The target is a helicase associated domain protein from Streptomyces, possibly a single domain of it: MSLTHCPKTEKSHAEARKGGSPAFERGLAALAQYKARTGSVGPVSRSHIEVLPDGTQVRLGVFLSNSKSRRAKLSTDKLQQLAAVGLDWAS

The starting binder is a nanobody of 121 residues: QVQLVESGGGLVQAGGSLRLSCAASGFTGTVLSMRWYRQAPGKEREWVAAILASNGKTYYADSVKGRFTISRDNAKNTVYLQMNSLKPEDTAVYYCNVYERVSRLRRNDYWGQGTQVTVSA

A model of the two together, with the target as the first chain:
Amino acid sequence: MSLTHCPKTEKSHAEARKGGSPAFERGLAALAQYKARTGSVGPVSRSHIEVLPDGTQVRLGVFLSNSKSRRAKLSTDKLQQLAAVGLDWAS
Amino acid sequence: QVQLVESGGGLVQAGGSLRLSCAASGFTGTVLSMRWYRQAPGKEREWVAAILASNGKTYYADSVKGRFTISRDNAKNTVYLQMNSLKPEDTAVYYCNVYERVSRLRRNDYWGQGTQVTVSA
């Protein structure tokens, strides 16, 4: 019976996958930050880059354009999260 | 019940300074940001500044950058707008706004009643 117990305290990336892909999660976080700072979800230039607190650069304009054009293929949960931030086309 | 109370407005000569305060209380969710807006007579309300709750980062409209500073006192749950080098164009009613995440899929905006700032030439 052992005993060693100095496990790392972080979660596996695979176990955090529920709720969406990493690209979607970054886009949603960027949109939410954009809303938090500006009070609006648009218009956002297609070339706009939003920088997250950890320094990650997210092409928010591209994310929004692609999400809108492909909205029929987004899951209900993803659409609800986008609508909750304020995107009218996602509701 | 959420309450936002602005104070600190008044009349000041061009080149002068004012400090606005907004005391916020009654939130049940997570504050995401605190912001200042203004509305001049005959104009639409415009965004002025924001501070993010997560990391304290601040953002400003181009028309006020370098002259205005937003800050927050977490212990008092109060946000401030320090306005320096004031111009007649800054004359407006200034509104405090708090952006709250109530739940995973619900966010709310709350607005104060406004405080008048008048900058004389």

The site is largely helical. One stretch of the target presents Ala32, Gln33 and Lys35 through Thr38, and another presents Asp77, Gln80, Gln81, Ala84 and Val85, while loops add Gly19, Gly39 and Pro53. The binder meets the first stretch with CDR1, CDR2, framework Trp47 and Tyr99 of CDR3, and the second with residues further along CDR3. Numbering runs sequentially along each chain and follows no antibody scheme. All structures and outcomes here are computed, so statements about binding describe the quality of a predicted interface, untested by experiment.

Each round modifies the parent, the best design so far. The first puts phenylalanine in place of Arg106 in CDR3, and predicted affinity falls sharply. The arginine only grazes the target's Ala84, yet the variant cannot be placed reliably on the target. So slight a contact does not explain the loss; a mostly exposed position may suit a charged side chain better than a hydrophobic ring.

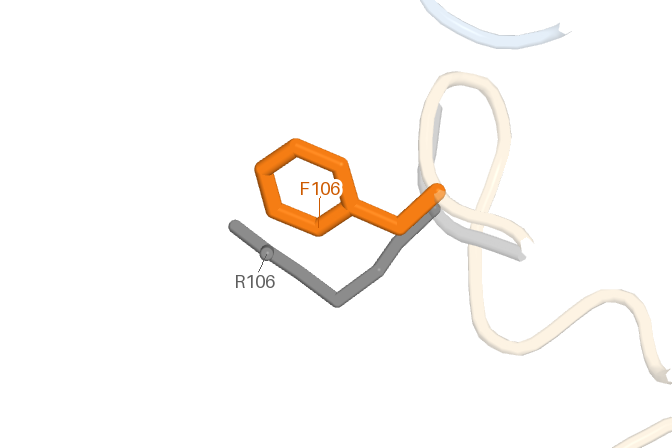
Phenylalanine (orange) in place of Arg106 (gray) is laid onto the parent's pose, with no target residue (otherwise blue) near enough to draw. The close-ups each come from a single predicted structure, whose polar contacts are dashed; only those that persist from model to model count as bonds in the text.

With methionine in place of Tyr99 in CDR3, the design is strongly disfavored by the calculation. The tyrosine rests against the target's Lys35 and Ala36, whereas the methionine variant has no dependable binding geometry. A flexible chain is probably a poor substitute for a broad, rigid ring on this helix surface.

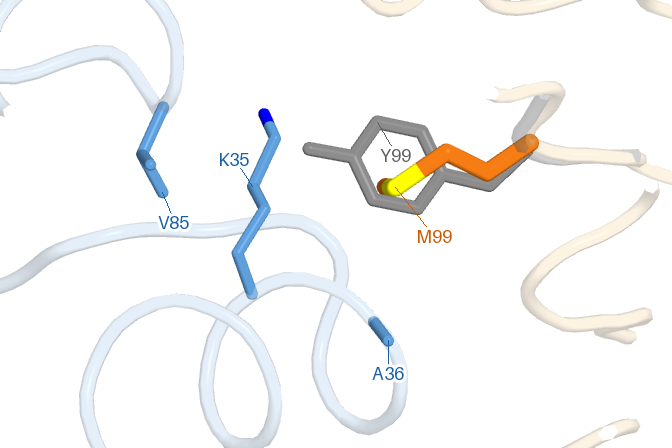
Methionine in place of Tyr99 is overlaid on the parent's pose beside target Lys35, Ala36 and Val85.

The third round combines leucine in place of Arg104 with tryptophan in place of Arg107, both in CDR3, and is far inferior by the score. In the parent, Arg104 forms a salt bridge with the target's Asp77 and lies against its Gln81, while Arg107 touches its Val85. No credible complex emerges for the variant. Leucine cannot keep the salt bridge and tryptophan adds bulk, so either could be responsible.

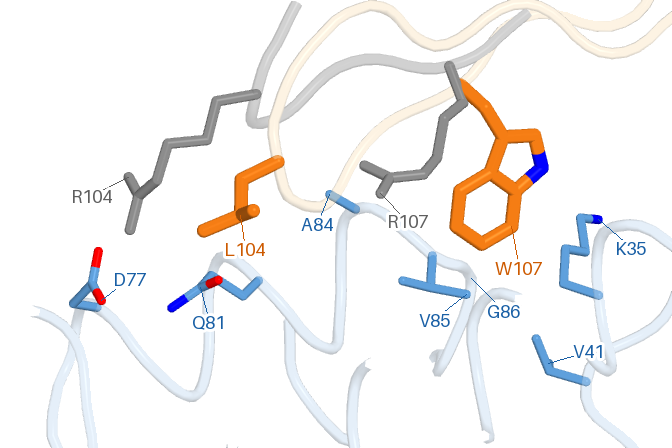
Leucine in place of Arg104 and tryptophan in place of Arg107 appear on the parent's pose, with target residues including Asp77, Gln81, Ala84 and Val85.

Isoleucine in place of Asn55, in CDR2, makes the modelled interaction much weaker. The asparagine just reaches the target's Pro53, and after the mutation the binder's placement is uncertain. Although proline offers a nonpolar surface, a branched hydrophobic residue may suit this loop poorly.

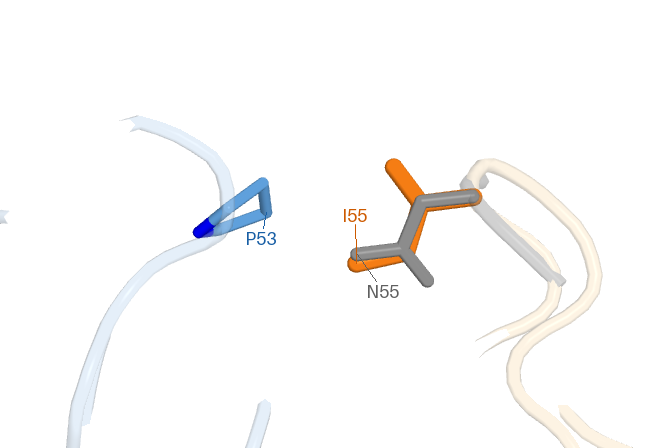
Isoleucine in place of Asn55 is set on the parent's pose near target Pro53.

Round five brings leucine in place of Arg35 in CDR1 and lysine in place of Tyr99, and the variant is predicted to bind far more weakly. The binder's Arg35 hydrogen bonds to the backbone of target Lys35 and Ala36, the residues that Tyr99 covers. The variant finds no settled orientation. Leucine's side chain cannot donate hydrogen bonds, and the new lysine may repel the target's Lys35, but these effects cannot be separated.

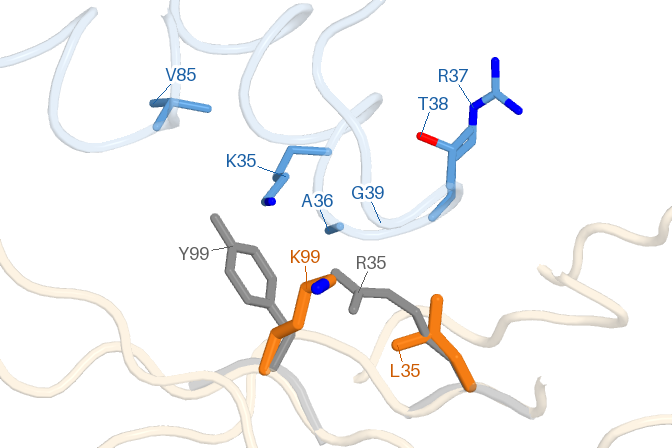
Leucine in place of Arg35 and lysine in place of Tyr99 are laid onto the parent's pose with target Lys35 through Gly39 and Val85.

Arginine in place of Ser33, in CDR1, is heavily disfavored by the calculation. The serine sits against the target's Ala36 and hydrogen bonds to its backbone; with arginine, no trustworthy arrangement is found. Such a close approach probably leaves little room for a long side chain.

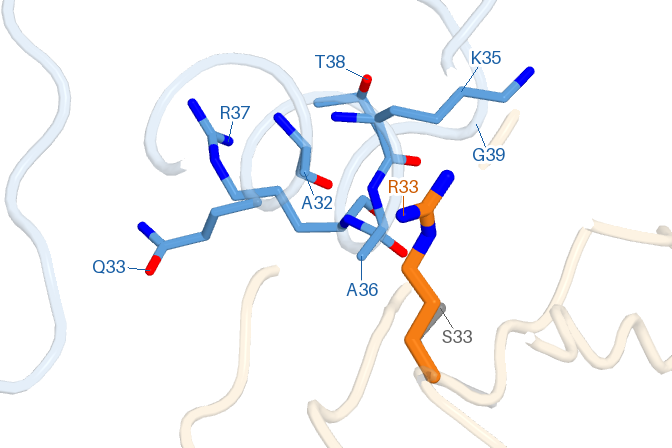
Arginine in place of Ser33 is shown on the parent's pose with target Ala32, Gln33 and Lys35 through Gly39.

Phenylalanine in place of Leu32, also in CDR1, lowers predicted affinity steeply. The leucine makes only glancing contact with the target's Ala36, which does not explain why the variant lacks a well-defined complex. The ring might disturb the loop that positions the binder's Ser33.

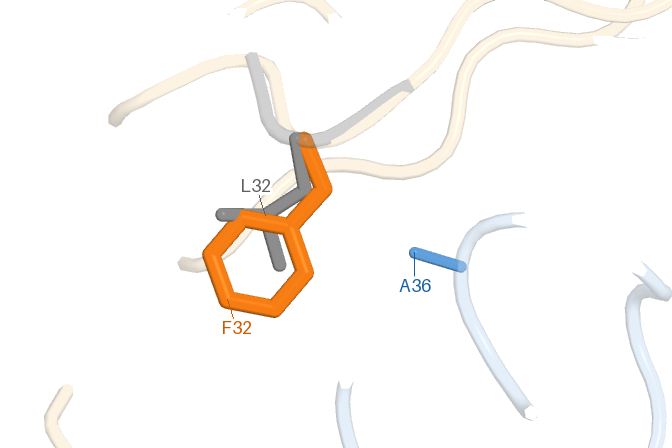
Phenylalanine in place of Leu32 is overlaid on the parent's pose next to target Ala36.

Round eight pairs isoleucine in place of Leu105 with glutamate in place of Asp109, both in CDR3, and the modelled interaction gets much weaker. Leu105 nestles against the target's Gln80, Gln81 and Ala84, and Asp109 brushes its Lys35. Both mutations preserve chemical character, yet the variant's position is unresolved. Shape or reach seems to matter at one or both positions.

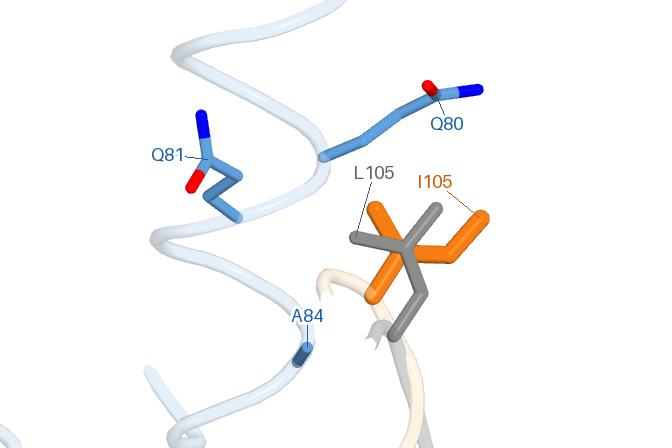
Isoleucine in place of Leu105 is shown with target Gln80, Gln81 and Ala84.

With tyrosine in place of Arg107, predicted affinity rises sharply, and this variant replaces the starting design as parent. Where arginine touches the target's Val85, tyrosine covers both Ala84 and Val85. A flat ring plausibly suits this small nonpolar patch better than a mobile, charged chain. The earlier tryptophan comes with a mutation at 104, so it does not establish whether a larger ring could serve.

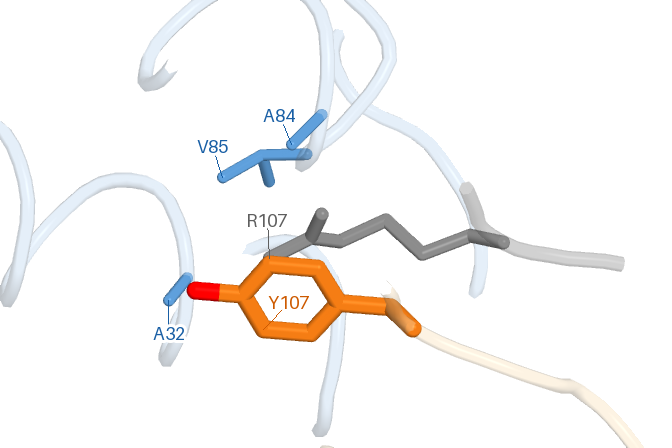
Tyrosine in place of Arg107 is shown with target Ala32, Ala84 and Val85.

Aspartate in place of Asn55 is superior by the score and joins Tyr107 in the parent. The marginal contact with the target's Pro53 becomes steady packing. Proline offers no charge to pair with, so the benefit may come from how CDR2 settles. Unlike isoleucine, aspartate retains the size and polarity of asparagine.

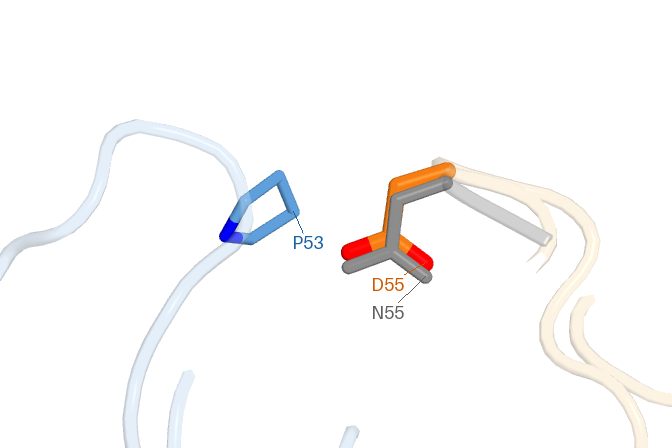
Aspartate in place of Asn55 appears beside target Pro53.

In round eleven, asparagine in place of Asp109 gives a design predicted to bind much more weakly. The aspartate only skims the target's Lys35, but its neutral counterpart leaves the binder without a reliable placement. Since the shapes are nearly identical, the negative charge probably matters, perhaps through attraction to that lysine. The glutamate variant keeps the charge but also alters Leu105, leaving open whether charge is enough.

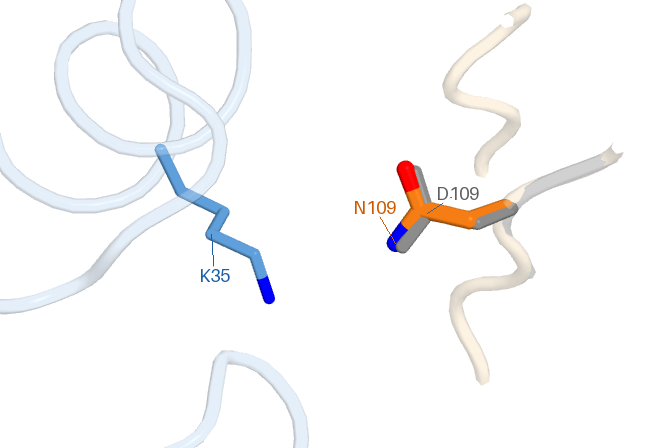
Asparagine in place of Asp109 is laid onto the parent's pose near target Lys35.

Leucine in place of Arg35, together with tyrosine in place of Arg104, proves far inferior by the score. The parent's Arg35 bonds to the backbone of target Lys35 and Ala36 and leans on the alanine, while its Arg104 pairs with target Asp77 and lies along Gln81. The variant yields no convincing complex. Losing either set of polar contacts could account for this, as neither arginine is changed alone.

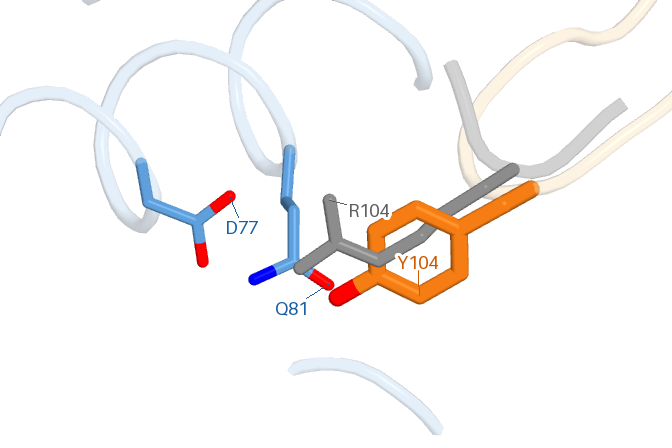
Tyrosine in place of Arg104 is set on the parent's pose with target Asp77 and Gln81.

Round thirteen has threonine in place of Met34 in CDR1 and valine in place of Asn108 in CDR3, and the calculation favors the pair. Both pass into the parent. Neither position touches the target consistently, before or after, but their neighbors' contacts change. The binder's Asp109 gains a salt bridge with target Lys35, while the binder's Arg35 loses its hydrogen bond to that lysine's backbone and comes to rest against target Gly39. The effect is presumably an indirect adjustment of the loops, and cannot be assigned to either mutation.

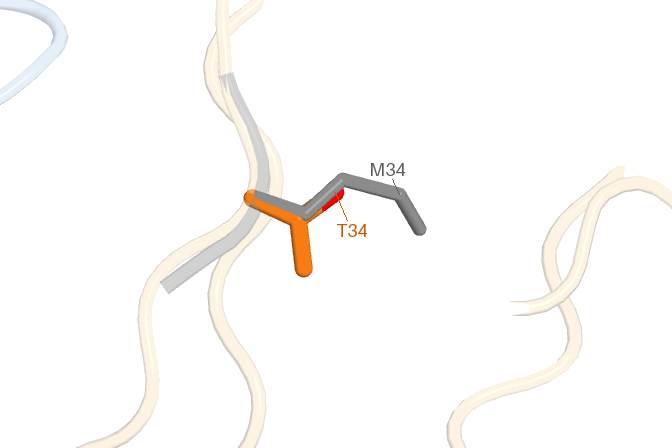
Threonine in place of Met34 is shown, with no target residue close enough to draw.

Threonine in place of Ser33 greatly weakens the modelled interaction. The serine still touches the target's Ala36 and bonds to its backbone, whereas the variant has no clear bound position. Threonine keeps the hydroxyl and adds only a methyl group. Taken with the arginine result, this suggests a tight limit on size.

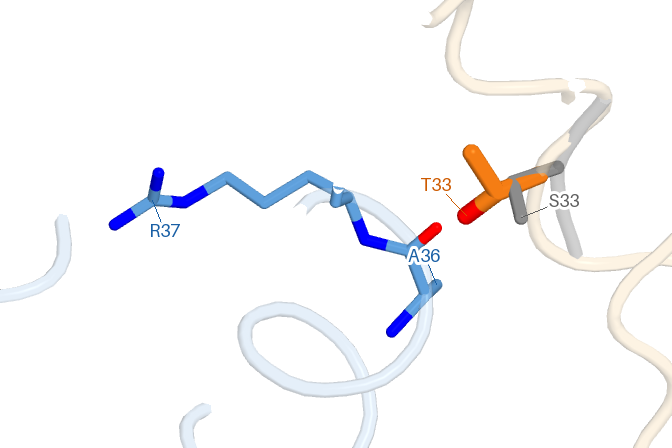
Threonine in place of Ser33 is overlaid on the parent's pose with target Ala36 and Arg37.

With asparagine in place of Leu52 in CDR2 and valine in place of Tyr99, predicted affinity falls a long way. Leu52 lies across the target's Gln33, Ala36 and Arg37, and Tyr99 covers its Lys35 and Ala36. The variant cannot be positioned with confidence. Both mutations take nonpolar surface away from this helix, a likely cause, though the share of each is unknown.

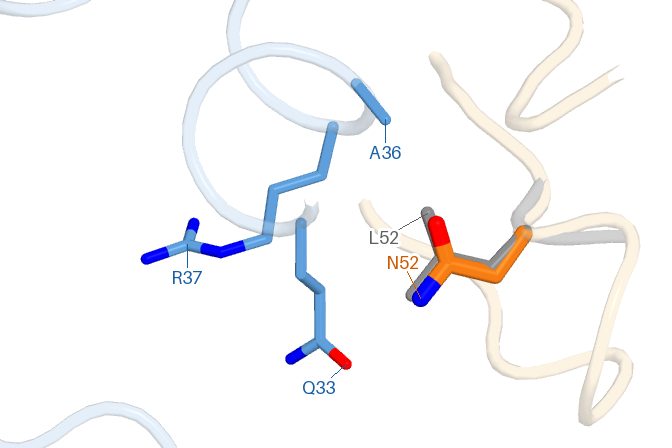
Asparagine in place of Leu52 appears on the parent's pose with target Gln33, Ala36 and Arg37.

Tyrosine in place of Leu52 is strongly disfavored by the calculation. Leucine's fit against the target's Gln33, Ala36 and Arg37 gives way to an ill-defined complex. The space apparently accommodates a medium aliphatic side chain better than a longer, rigid ring with a polar tip.

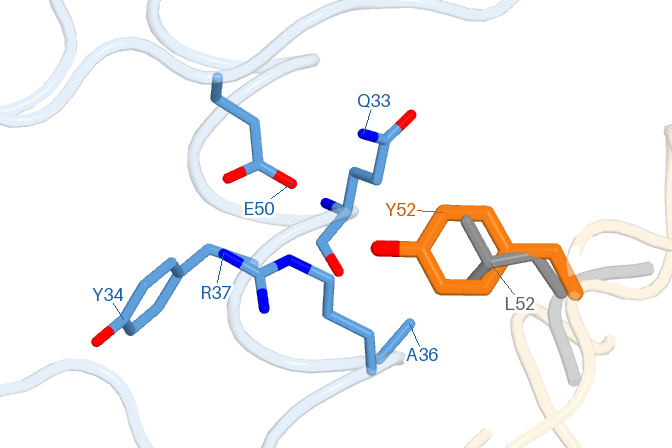
Tyrosine in place of Leu52 is laid onto the parent's pose with target Gln33, Tyr34, Ala36, Arg37 and Glu50.

The best design carries Thr34, Asp55, Tyr107 and Val108. Its interface is modelled with confidence, and it is predicted to bind far more tightly than the starting nanobody.

Its sequence is: QVQLVESGGGLVQAGGSLRLSCAASGFTGTVLSTRWYRQAPGKEREWVAAILASDGKTYYADSVKGRFTISRDNAKNTVYLQMNSLKPEDTAVYYCNVYERVSRLRYVDYWGQGTQVTVSA

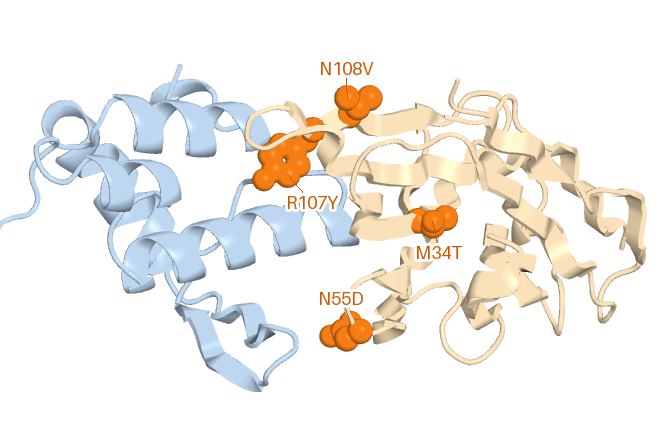
The whole final complex shows the target in pale blue and the binder in pale orange, with side chains that differ from the start as orange spheres.

For this target, the predictions favor a close fit around the helix bearing Ala36. On the binder, that means a small serine at 33, Arg35 and Trp47 to hydrogen bond to the target's backbone, leucine at 52, an aromatic ring at 99, and Ala50 and Tyr59 against target Arg37. Aspartate at 109 pairs with target Lys35 and may offset the like charge of the binder's nearby Arg35. On the other helical stretch, the favored binder offers Arg104 to Asp77, Leu105 to Gln80, Gln81 and Ala84, and Tyr107 to Ala84 and Val85. It also has a small, acidic residue at 55 beside target Pro53, with Thr34 and Val108 as a pair behind the contacts.

The predictions argue against added bulk at binder positions 32, 33 and 52, isoleucine at 55, phenylalanine at 106, and loss of the ring at 99 or the charge at 109. They also favor keeping Arg35, Arg104 and Leu105, although that evidence comes only from paired mutations.